Mutating a Nanobody Against Oceanobacillus YobU

The target was YobU, a putative transcriptional regulator from Oceanobacillus, possibly represented here by a single domain.

Target sequence: MKQDKSAVNIKPLRMEKRPAFTLAGVSMITTNEAEQSGNGKIGSLFERFFTDNIGEKLDVNIREAGYYGCYFHYQQEEKGTYEIMLSVQIMEDSVVQNVEGIQTYTLPEATYAVFVTEKGPIAEKVPQAWAAIWEWQQLPENIRTFTGDFEYYAGDIDPANGQVEIYIAIE

Starting nanobody (VHH): DVQLQASGGGSVQAGGSLRLSCVASQNVDSFIFIGWYRQVPGSQRERVALIYLRGISYAGSVEGRFTISRDNAKNSIYLQMNNLKPEDSAVYYCRAYKKKDYWGQGTQVTVSS

Predicted complex (target, then binder):
Amino acid sequence: MKQDKSAVNIKPLRMEKRPAFTLAGVSMITTNEAEQSGNGKIGSLFERFFTDNIGEKLDVNIREAGYYGCYFHYQQEEKGTYEIMLSVQIMEDSVVQNVEGIQTYTLPEATYAVFVTEKGPIAEKVPQAWAAIWEWQQLPENIRTFTGDFEYYAGDIDPANGQVEIYIAIE
Amino acid sequence: DVQLQASGGGSVQAGGSLRLSCVASQNVDSFIFIGWYRQVPGSQRERVALIYLRGISYAGSVEGRFTISRDNAKNSIYLQMNNLKPEDSAVYYCRAYKKKDYWGQGTQVTVSS
Repeated sequence: MKQDKSAVNIKPLRMEKRPAFTLAGVSMITTNEAEQSGNGKIGSLFERFFTDNIGEKLDVNIREAGYYGCYFHYQQEEKGTYEIMLSVQIMEDSVVQNVEGIQTYTLPEATYAVFVTEKGPIAEKVPQAWAAIWEWQQLPENIRTFTGDFEYYAGDIDPANGQVEIYIAIE
Repeated sequence: DVQLQASGGGSVQAGGSLRLSCVASQNVDSFIFIGWYRQVPGSQRERVALIYLRGISYAGSVEGRFTISRDNAKNSIYLQMNNLKPEDSAVYYCRAYKKKDYWGQGTQVTVSS
């Protein structure tokens, strides 16, 4: 018997309040329906980010080595369009506004429910963790704000056997 | 340094199937992304199927007909191509990214009507 392992942890590891911070990267607009139907665009965003050397173009403006898959500009919560940006955190006084092809988004001060994926191939574990988060958000006490949510990939992450933190804005 | 070896191309009638293989010199789950691209003469290479950090992506033109898969014990990815059409004729390339871009040598797929 094989159970759905994506639902084994429906409770966040922690709650974390964070001040506002700014991400810079490449973005696109999509829907969950498109991403599930083979018309998805998120894969091409990852391809662009790495092969166009977006991190290197931002270089000295990068605050830390990890990358962020950030979801924002939601039009109808998870049911409508949203913007997804693959990005790095930049220093607040950065001069990246004139780097061609780069978008920025400043996440507001917020409290996050923080989920951590199971250790393993992250291409499998990240989608499984999102399925668990979907179940978790159905509980009435878990009120998402949709002000910006993100996946955090450590800079030295091992794609074959790593863990990803997923931050869900609440309140 | 990463080595990628693609194979399994050939000639097939429209409606037929082929399975491409790409053997990597390391674990295929260790790449930021790995997948299949194709090129017809005079055109740019186009993405066909990609395994990346957040999941699997397919080009719309192959959705439902092609399936990418992996076998970690053999350091391999595969592209199962069903219901082939003449417009699928191309040289197919395996590509992987880890700190830099790696391309395999191509394998020709020819689909005749």

The site comprised a helical stretch of the target from Ile42 to Asp52, further helical residues around Ile122, strand residues Tyr71, Glu151 and Tyr153, and loops containing Asn39 and Pro159. Numbering is sequential along each chain and follows no antibody scheme. Every structure and binding outcome described here was computed, not measured. Each mutant was made from, and compared with, the best nanobody so far, called the working design.

Mutant 1. D29N+S57G+Y97F altered all three CDRs. Asp29 had packed against the target's Pro121 and Ala160, with a backbone hydrogen bond to the latter. Ser57 had grazed target Gly40 and Gly43, while Tyr97 had packed on target Phe50 and hydrogen-bonded to its backbone. The mutant was a poorer predicted binder. It could not be placed reliably on the target, and no single mutation could be blamed.

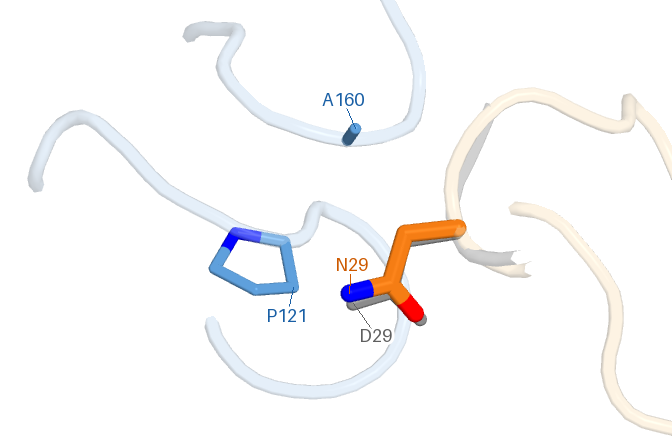
D29N is shown with target Pro121 and Ala160; in the close-ups, the old side chain is gray, the new one orange and the target's residues blue. In every panel, a dashed line is a polar contact in that particular model; the description keeps to bonds found in a majority of the models.

Mutant 2. D101G removed a CDR3 carboxylate that had only brushed the target's Thr51. Binding was predicted to weaken, and the binding mode became uncertain. So marginal a contact did not explain the result, although glycine may have loosened the loop.

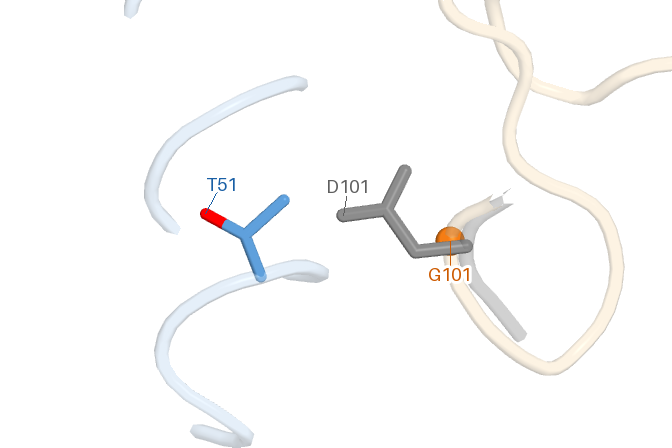
D101G is shown beside target Thr51.

Mutant 3. Y52W enlarged a CDR2 ring that had lain against target Ile42, Gly43 and Phe46 and hydrogen-bonded to the Gly43 backbone. The mutation was predicted to destabilize the complex greatly. No dependable model emerged, perhaps because the indole was too bulky to sit so close to the helix.

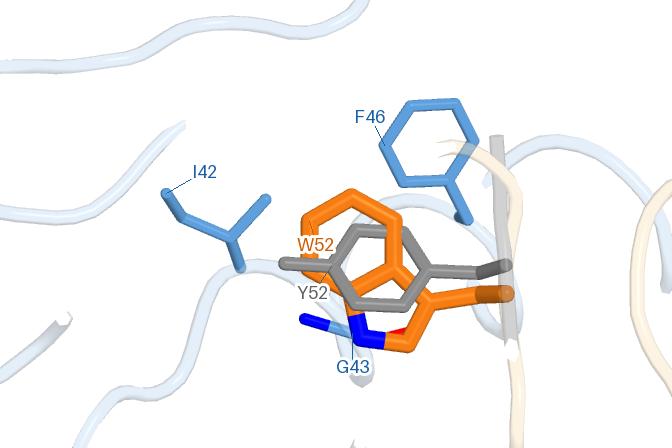
Y52W is shown with target Ile42, Gly43 and Phe46.

Mutant 4. S30A+L50F+Y52F combined that CDR2 tyrosine with two peripheral positions: Ser30 in CDR1 had skimmed target Pro159 and Ala160, and Leu50 in CDR2 had scarcely reached target Gly43. This mutant was predicted to bind much more tightly and became the working design. Ala30 remained peripheral, the nanobody's new Phe50 packed on Gly43, and Phe52 kept the tyrosine's packing without its hydrogen bond. Added nonpolar contact may have helped, but the three contributions could not be separated.

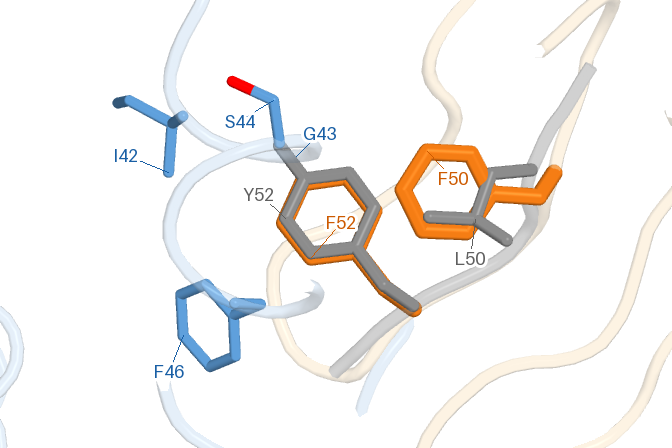
Y52F and L50F are shown with target Ile42, Gly43, Ser44 and Phe46.

Mutant 5. F52T put a small, branched side chain in place of the ring covering target Ile42, Gly43 and Phe46. The result was a better predicted binder, and it was carried forward. Thr52 packed only on Gly43, and the nanobody shifted. Its Ile32 reached target Phe46, while framework Arg47 packed on target Glu47 and gained a salt bridge to target Asp52. Packing was lost from the nanobody's Phe33, Tyr37 and Phe50 to target Thr51, Glu47 and Gly43, respectively. The smaller residue probably allowed a more favorable seating overall.

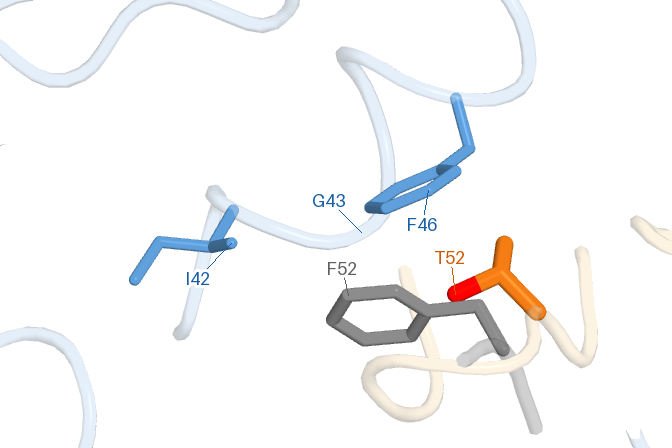
F52T is shown with target Ile42, Gly43 and Phe46.

Mutant 6. I32L moved the branch point of a CDR1 side chain that had rested on target Phe46 and Phe50. The mutant was predicted to bind more weakly. Leu32 kept Phe50 but traded Phe46 for Pro159. The nanobody's Phe33 also reached target Phe50, whereas its Arg54 lost a hydrogen bond to target Tyr153. Shape apparently mattered here as well as hydrophobicity.

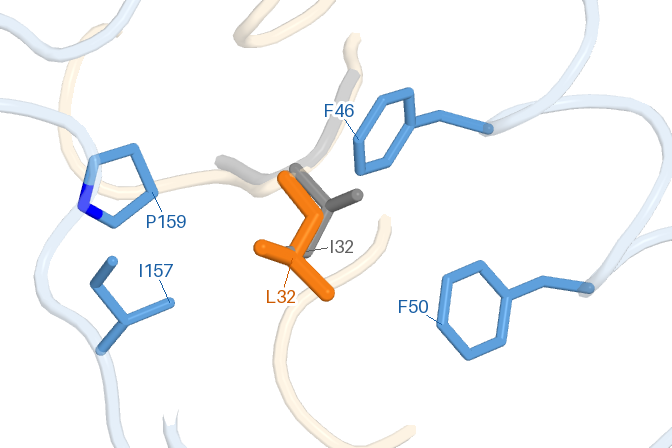
I32L is shown among target Phe46, Phe50, Ile157 and Pro159.

Mutant 7. D29N, now alone, neutralized the CDR1 aspartate that had packed on target Ala160 and shared a backbone hydrogen bond with it. Predicted binding weakened. Asn29 retained both interactions, so the contacts offered no explanation. The charge may have mattered in some less direct way.

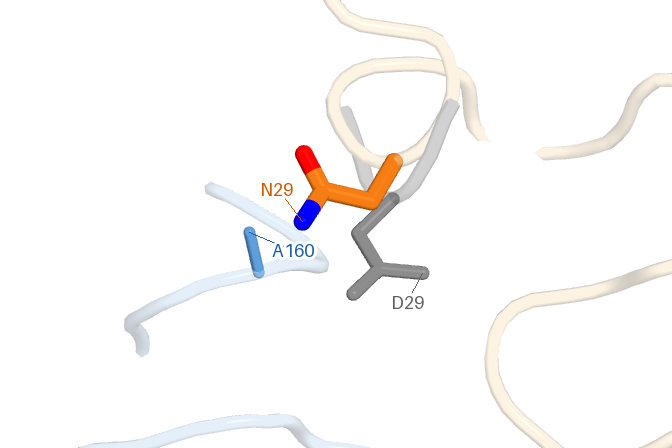
D29N is shown beside target Ala160.

Mutant 8. L53Q introduced an amide into CDR2, where leucine had nestled among target Phe46, Ile122, Tyr153 and Pro159 and made a backbone hydrogen bond to Ala123. This was a far poorer predicted binder. Gln53 gained a hydrogen bond to target Tyr67 but lost the Tyr153 packing. Although the nanobody's Phe50 reached target Ser44, its Ile32, Arg47 and Arg54 lost their links to target Phe46, Asp52 and Tyr153, respectively. One new hydrogen bond probably could not repay the burial of a polar group in a hydrophobic pocket.

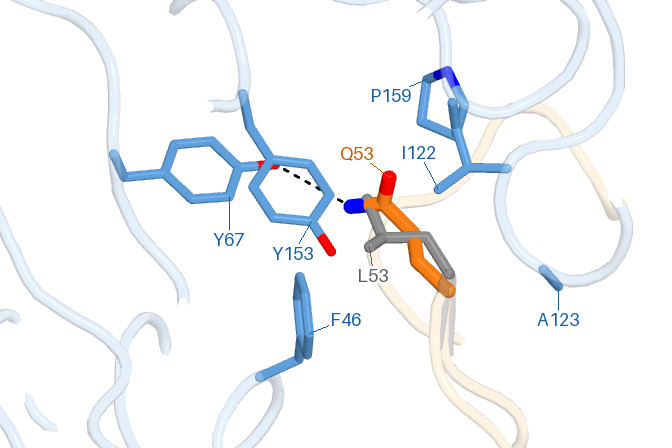
L53Q is shown among target Phe46, Tyr67, Ile122, Ala123, Tyr153 and Pro159.

Mutant 9. G55S added a side chain to a CDR2 glycine that had lightly touched target Ala123. A large destabilization of the complex was predicted, and the nanobody's position could not be established. The loop may have needed glycine's small size or its freedom of backbone angles.

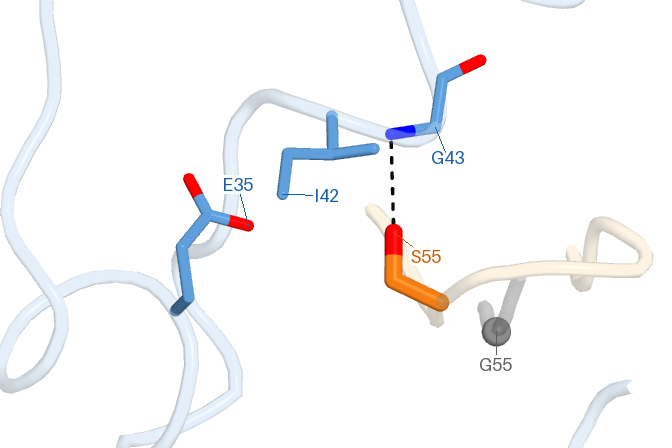
G55S is shown with target Glu35, Ile42 and Gly43.

Mutant 10. S57D placed a negative charge where a CDR2 serine had packed on target Ser44. The mutant was predicted to bind much more weakly. Asp57 kept that packing and formed a salt bridge with target Lys41, but the nanobody's Arg47 lost its bridge to target Asp52, and Arg54 its hydrogen bond to target Tyr153. The new ion pair seemed to come at the expense of more useful interactions.

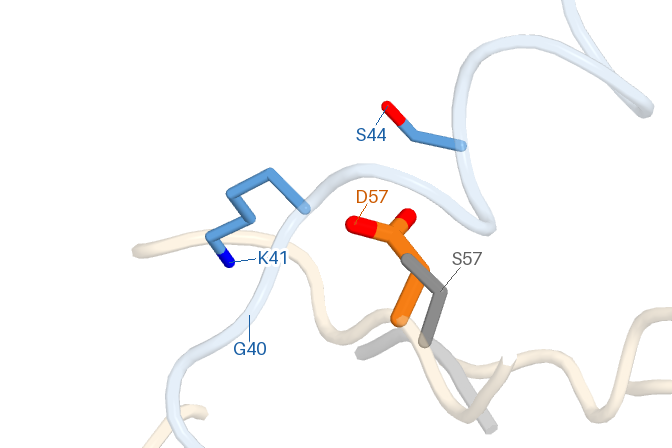
S57D is shown with target Gly40, Lys41 and Ser44.

Mutant 11. I32Q+G55A+Y58L replaced the isoleucine on target Phe46 and Phe50, the glycine near target Ala123, and a CDR2 tyrosine with no persistent target contact. Predicted binding fell sharply, and no trustworthy arrangement was found. Positions 32 and 55 had each been sensitive alone, so either was a plausible cause, though Y58L could not be excluded.

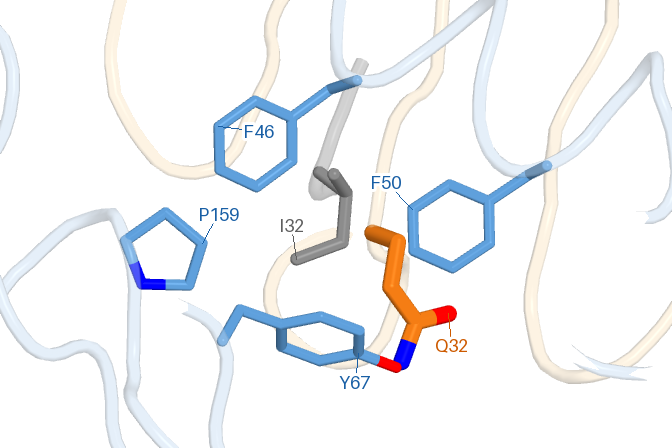
I32Q is shown among target Phe46, Phe50, Tyr67 and Pro159.

Mutant 12. L53G+Y58H+Y97H removed the pocket-filling leucine and changed two tyrosines, of which Tyr58 had lacked a lasting contact and Tyr97 had packed on target Phe50. The combination was predicted to destabilize the complex severely. His97 still met Phe50, and His58 grazed target Asn39. Gly53 kept the backbone bond to target Ala123 but none of the packing. The emptied pocket was the likeliest cause, although these mutations were not tested separately.

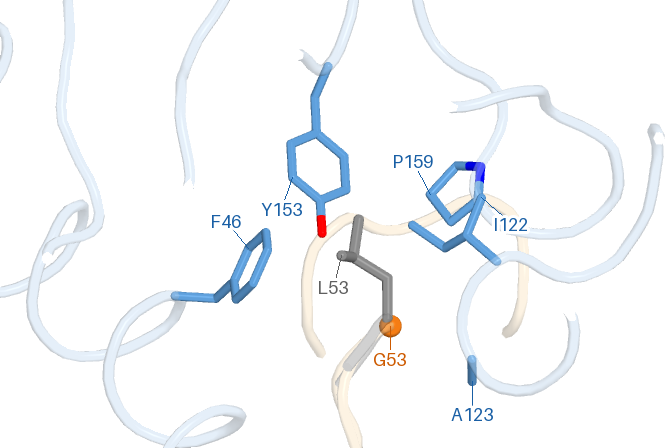
L53G is shown with target Phe46, Ile122, Ala123, Tyr153 and Pro159.

Mutant 13. F33Y added a hydroxyl to the CDR1 ring lying against target Phe46 and Glu47. It gave a much poorer predicted binder. Tyr33 kept Glu47 but exchanged Phe46 for target Phe50. The nanobody's Ile32 also left Phe46, and its Arg47 lost the bridge to target Asp52. The hydroxyl probably displaced the ring and disturbed the surrounding fit.

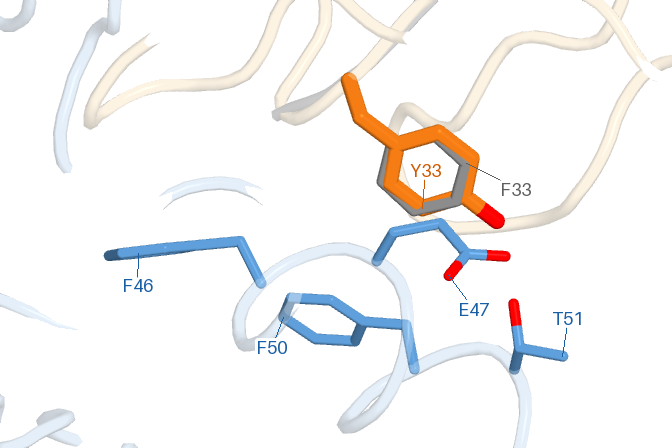
F33Y is shown with target Phe46, Glu47, Phe50 and Thr51.

Mutant 14. T52W+L53I+R95T changed the threonine on target Gly43, the pocket leucine, and a CDR3 arginine that had salt-bridged to target Glu47 and hydrogen-bonded to Thr51. Much weaker binding was predicted. The nanobody shifted, with Trp52 spreading across target Gly43, Phe46, Glu47, Phe50 and Thr51. Ile53 retained only target Ile122 and Pro159, and Thr95 made no stable contact. The nanobody's Phe33 and Phe50 both left Glu47, and its Arg47 bridge to target Asp52 broke. The tryptophan's broad contact apparently could not offset these losses, though responsibility was not isolated.

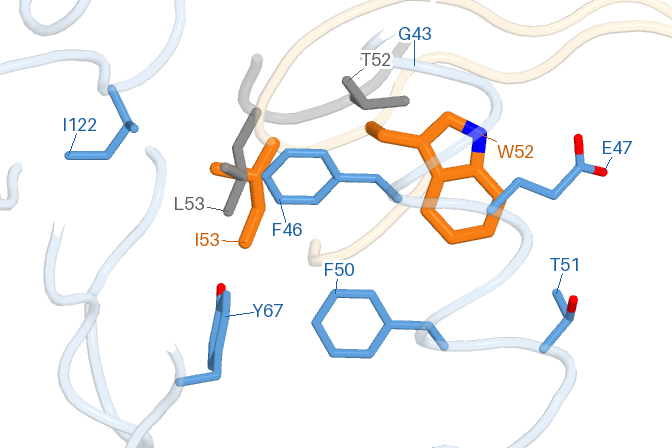
L53I and T52W are shown with target Gly43, Phe46, Glu47, Phe50, Thr51, Tyr67 and Ile122.

Mutant 15. F50Y added a hydroxyl to the nanobody's CDR2 phenylalanine, which had packed on target Glu47. The mutant was a poorer predicted binder. Tyr50 kept that contact and added target Ser44, so lost contacts were not the explanation. The hydroxyl may have been partly buried without a hydrogen-bonding partner.

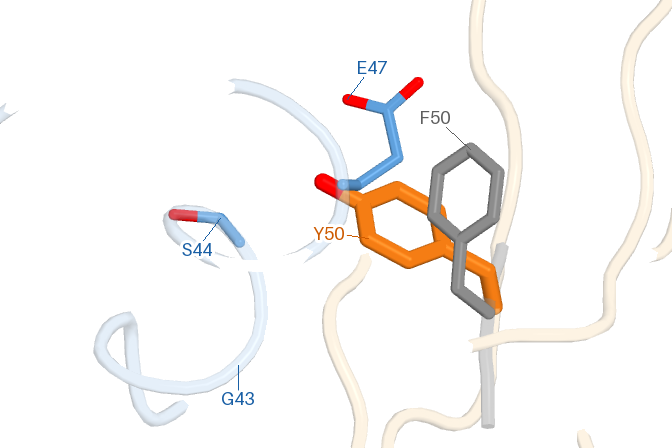
F50Y is shown with target Gly43, Ser44 and Glu47.

Mutant 16. D29Q+A30S+T52G altered the aspartate bonded to target Ala160, the alanine skirting target residues 158 to 160, and the threonine on target Gly43. The complex was predicted to be far less stable. Gln29 kept its packing but lost the backbone bond, Ser30 remained marginal, and Gly52 had no consistent contact. The nanobody's Ile32, Arg47 and Ser57 also lost their links to target Phe46, Asp52 and Ser44, respectively. Weakening two points of support probably unsettled the interface, but no one mutation could be held responsible.

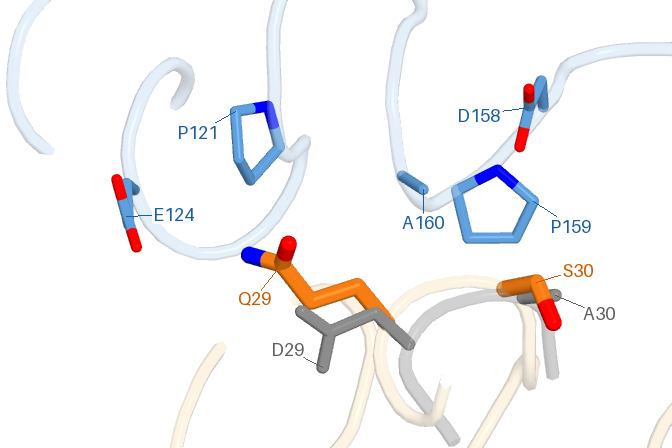
D29Q and A30S are shown with target Pro121, Glu124, Asp158, Pro159 and Ala160.

The best design overall was mutant 5, which differed from the start by S30A+L50F+Y52T. It was a far better predicted binder than the starting nanobody, and its interface was modelled with confidence.

Final nanobody: DVQLQASGGGSVQAGGSLRLSCVASQNVDAFIFIGWYRQVPGSQRERVAFITLRGISYAGSVEGRFTISRDNAKNSIYLQMNNLKPEDSAVYYCRAYKKKDYWGQGTQVTVSS

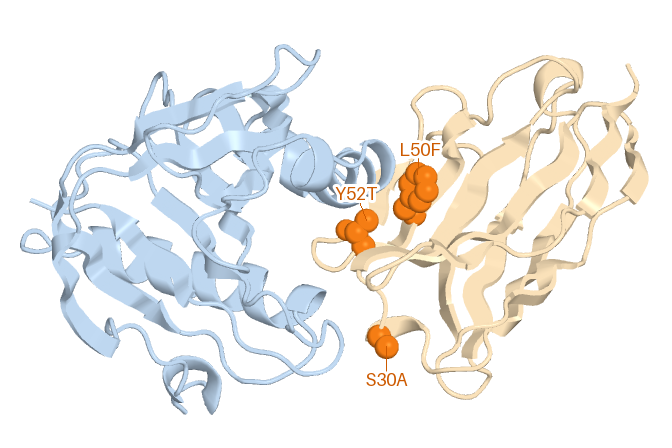
The whole final complex is shown with the target pale blue, the nanobody pale orange and the side chains that differ from the start as orange spheres.

The predictions favored a closely fitted hydrophobic core: nanobody Leu53 among target Phe46, Ile122, Tyr153 and Pro159, with Ile32 and Phe33 also covering Phe46, and Ile32 and Tyr97 on target Phe50. Arginines complemented the target's acidic residues, with Arg47 pairing with Glu47 and Asp52, Arg95 with Glu47, and Arg54 with Glu151. Arg54 also hydrogen-bonded to target Tyr71 and Tyr153, and framework Tyr37 to target Glu47 and Thr51, although the two arginines at 47 and 54 and this tyrosine were never varied.

Around that core, the models preferred nanobody Asp29, Phe50, a small threonine at 52, Gly55, Ser57 and Asp101. They disfavored polar or missing side chains at 53, reshaping at 32, hydroxyls on the rings at 33 and 50, and tryptophan at 52. A new hydrogen bond or salt bridge was not predicted to pay when it cost existing packing or the arginines' interactions.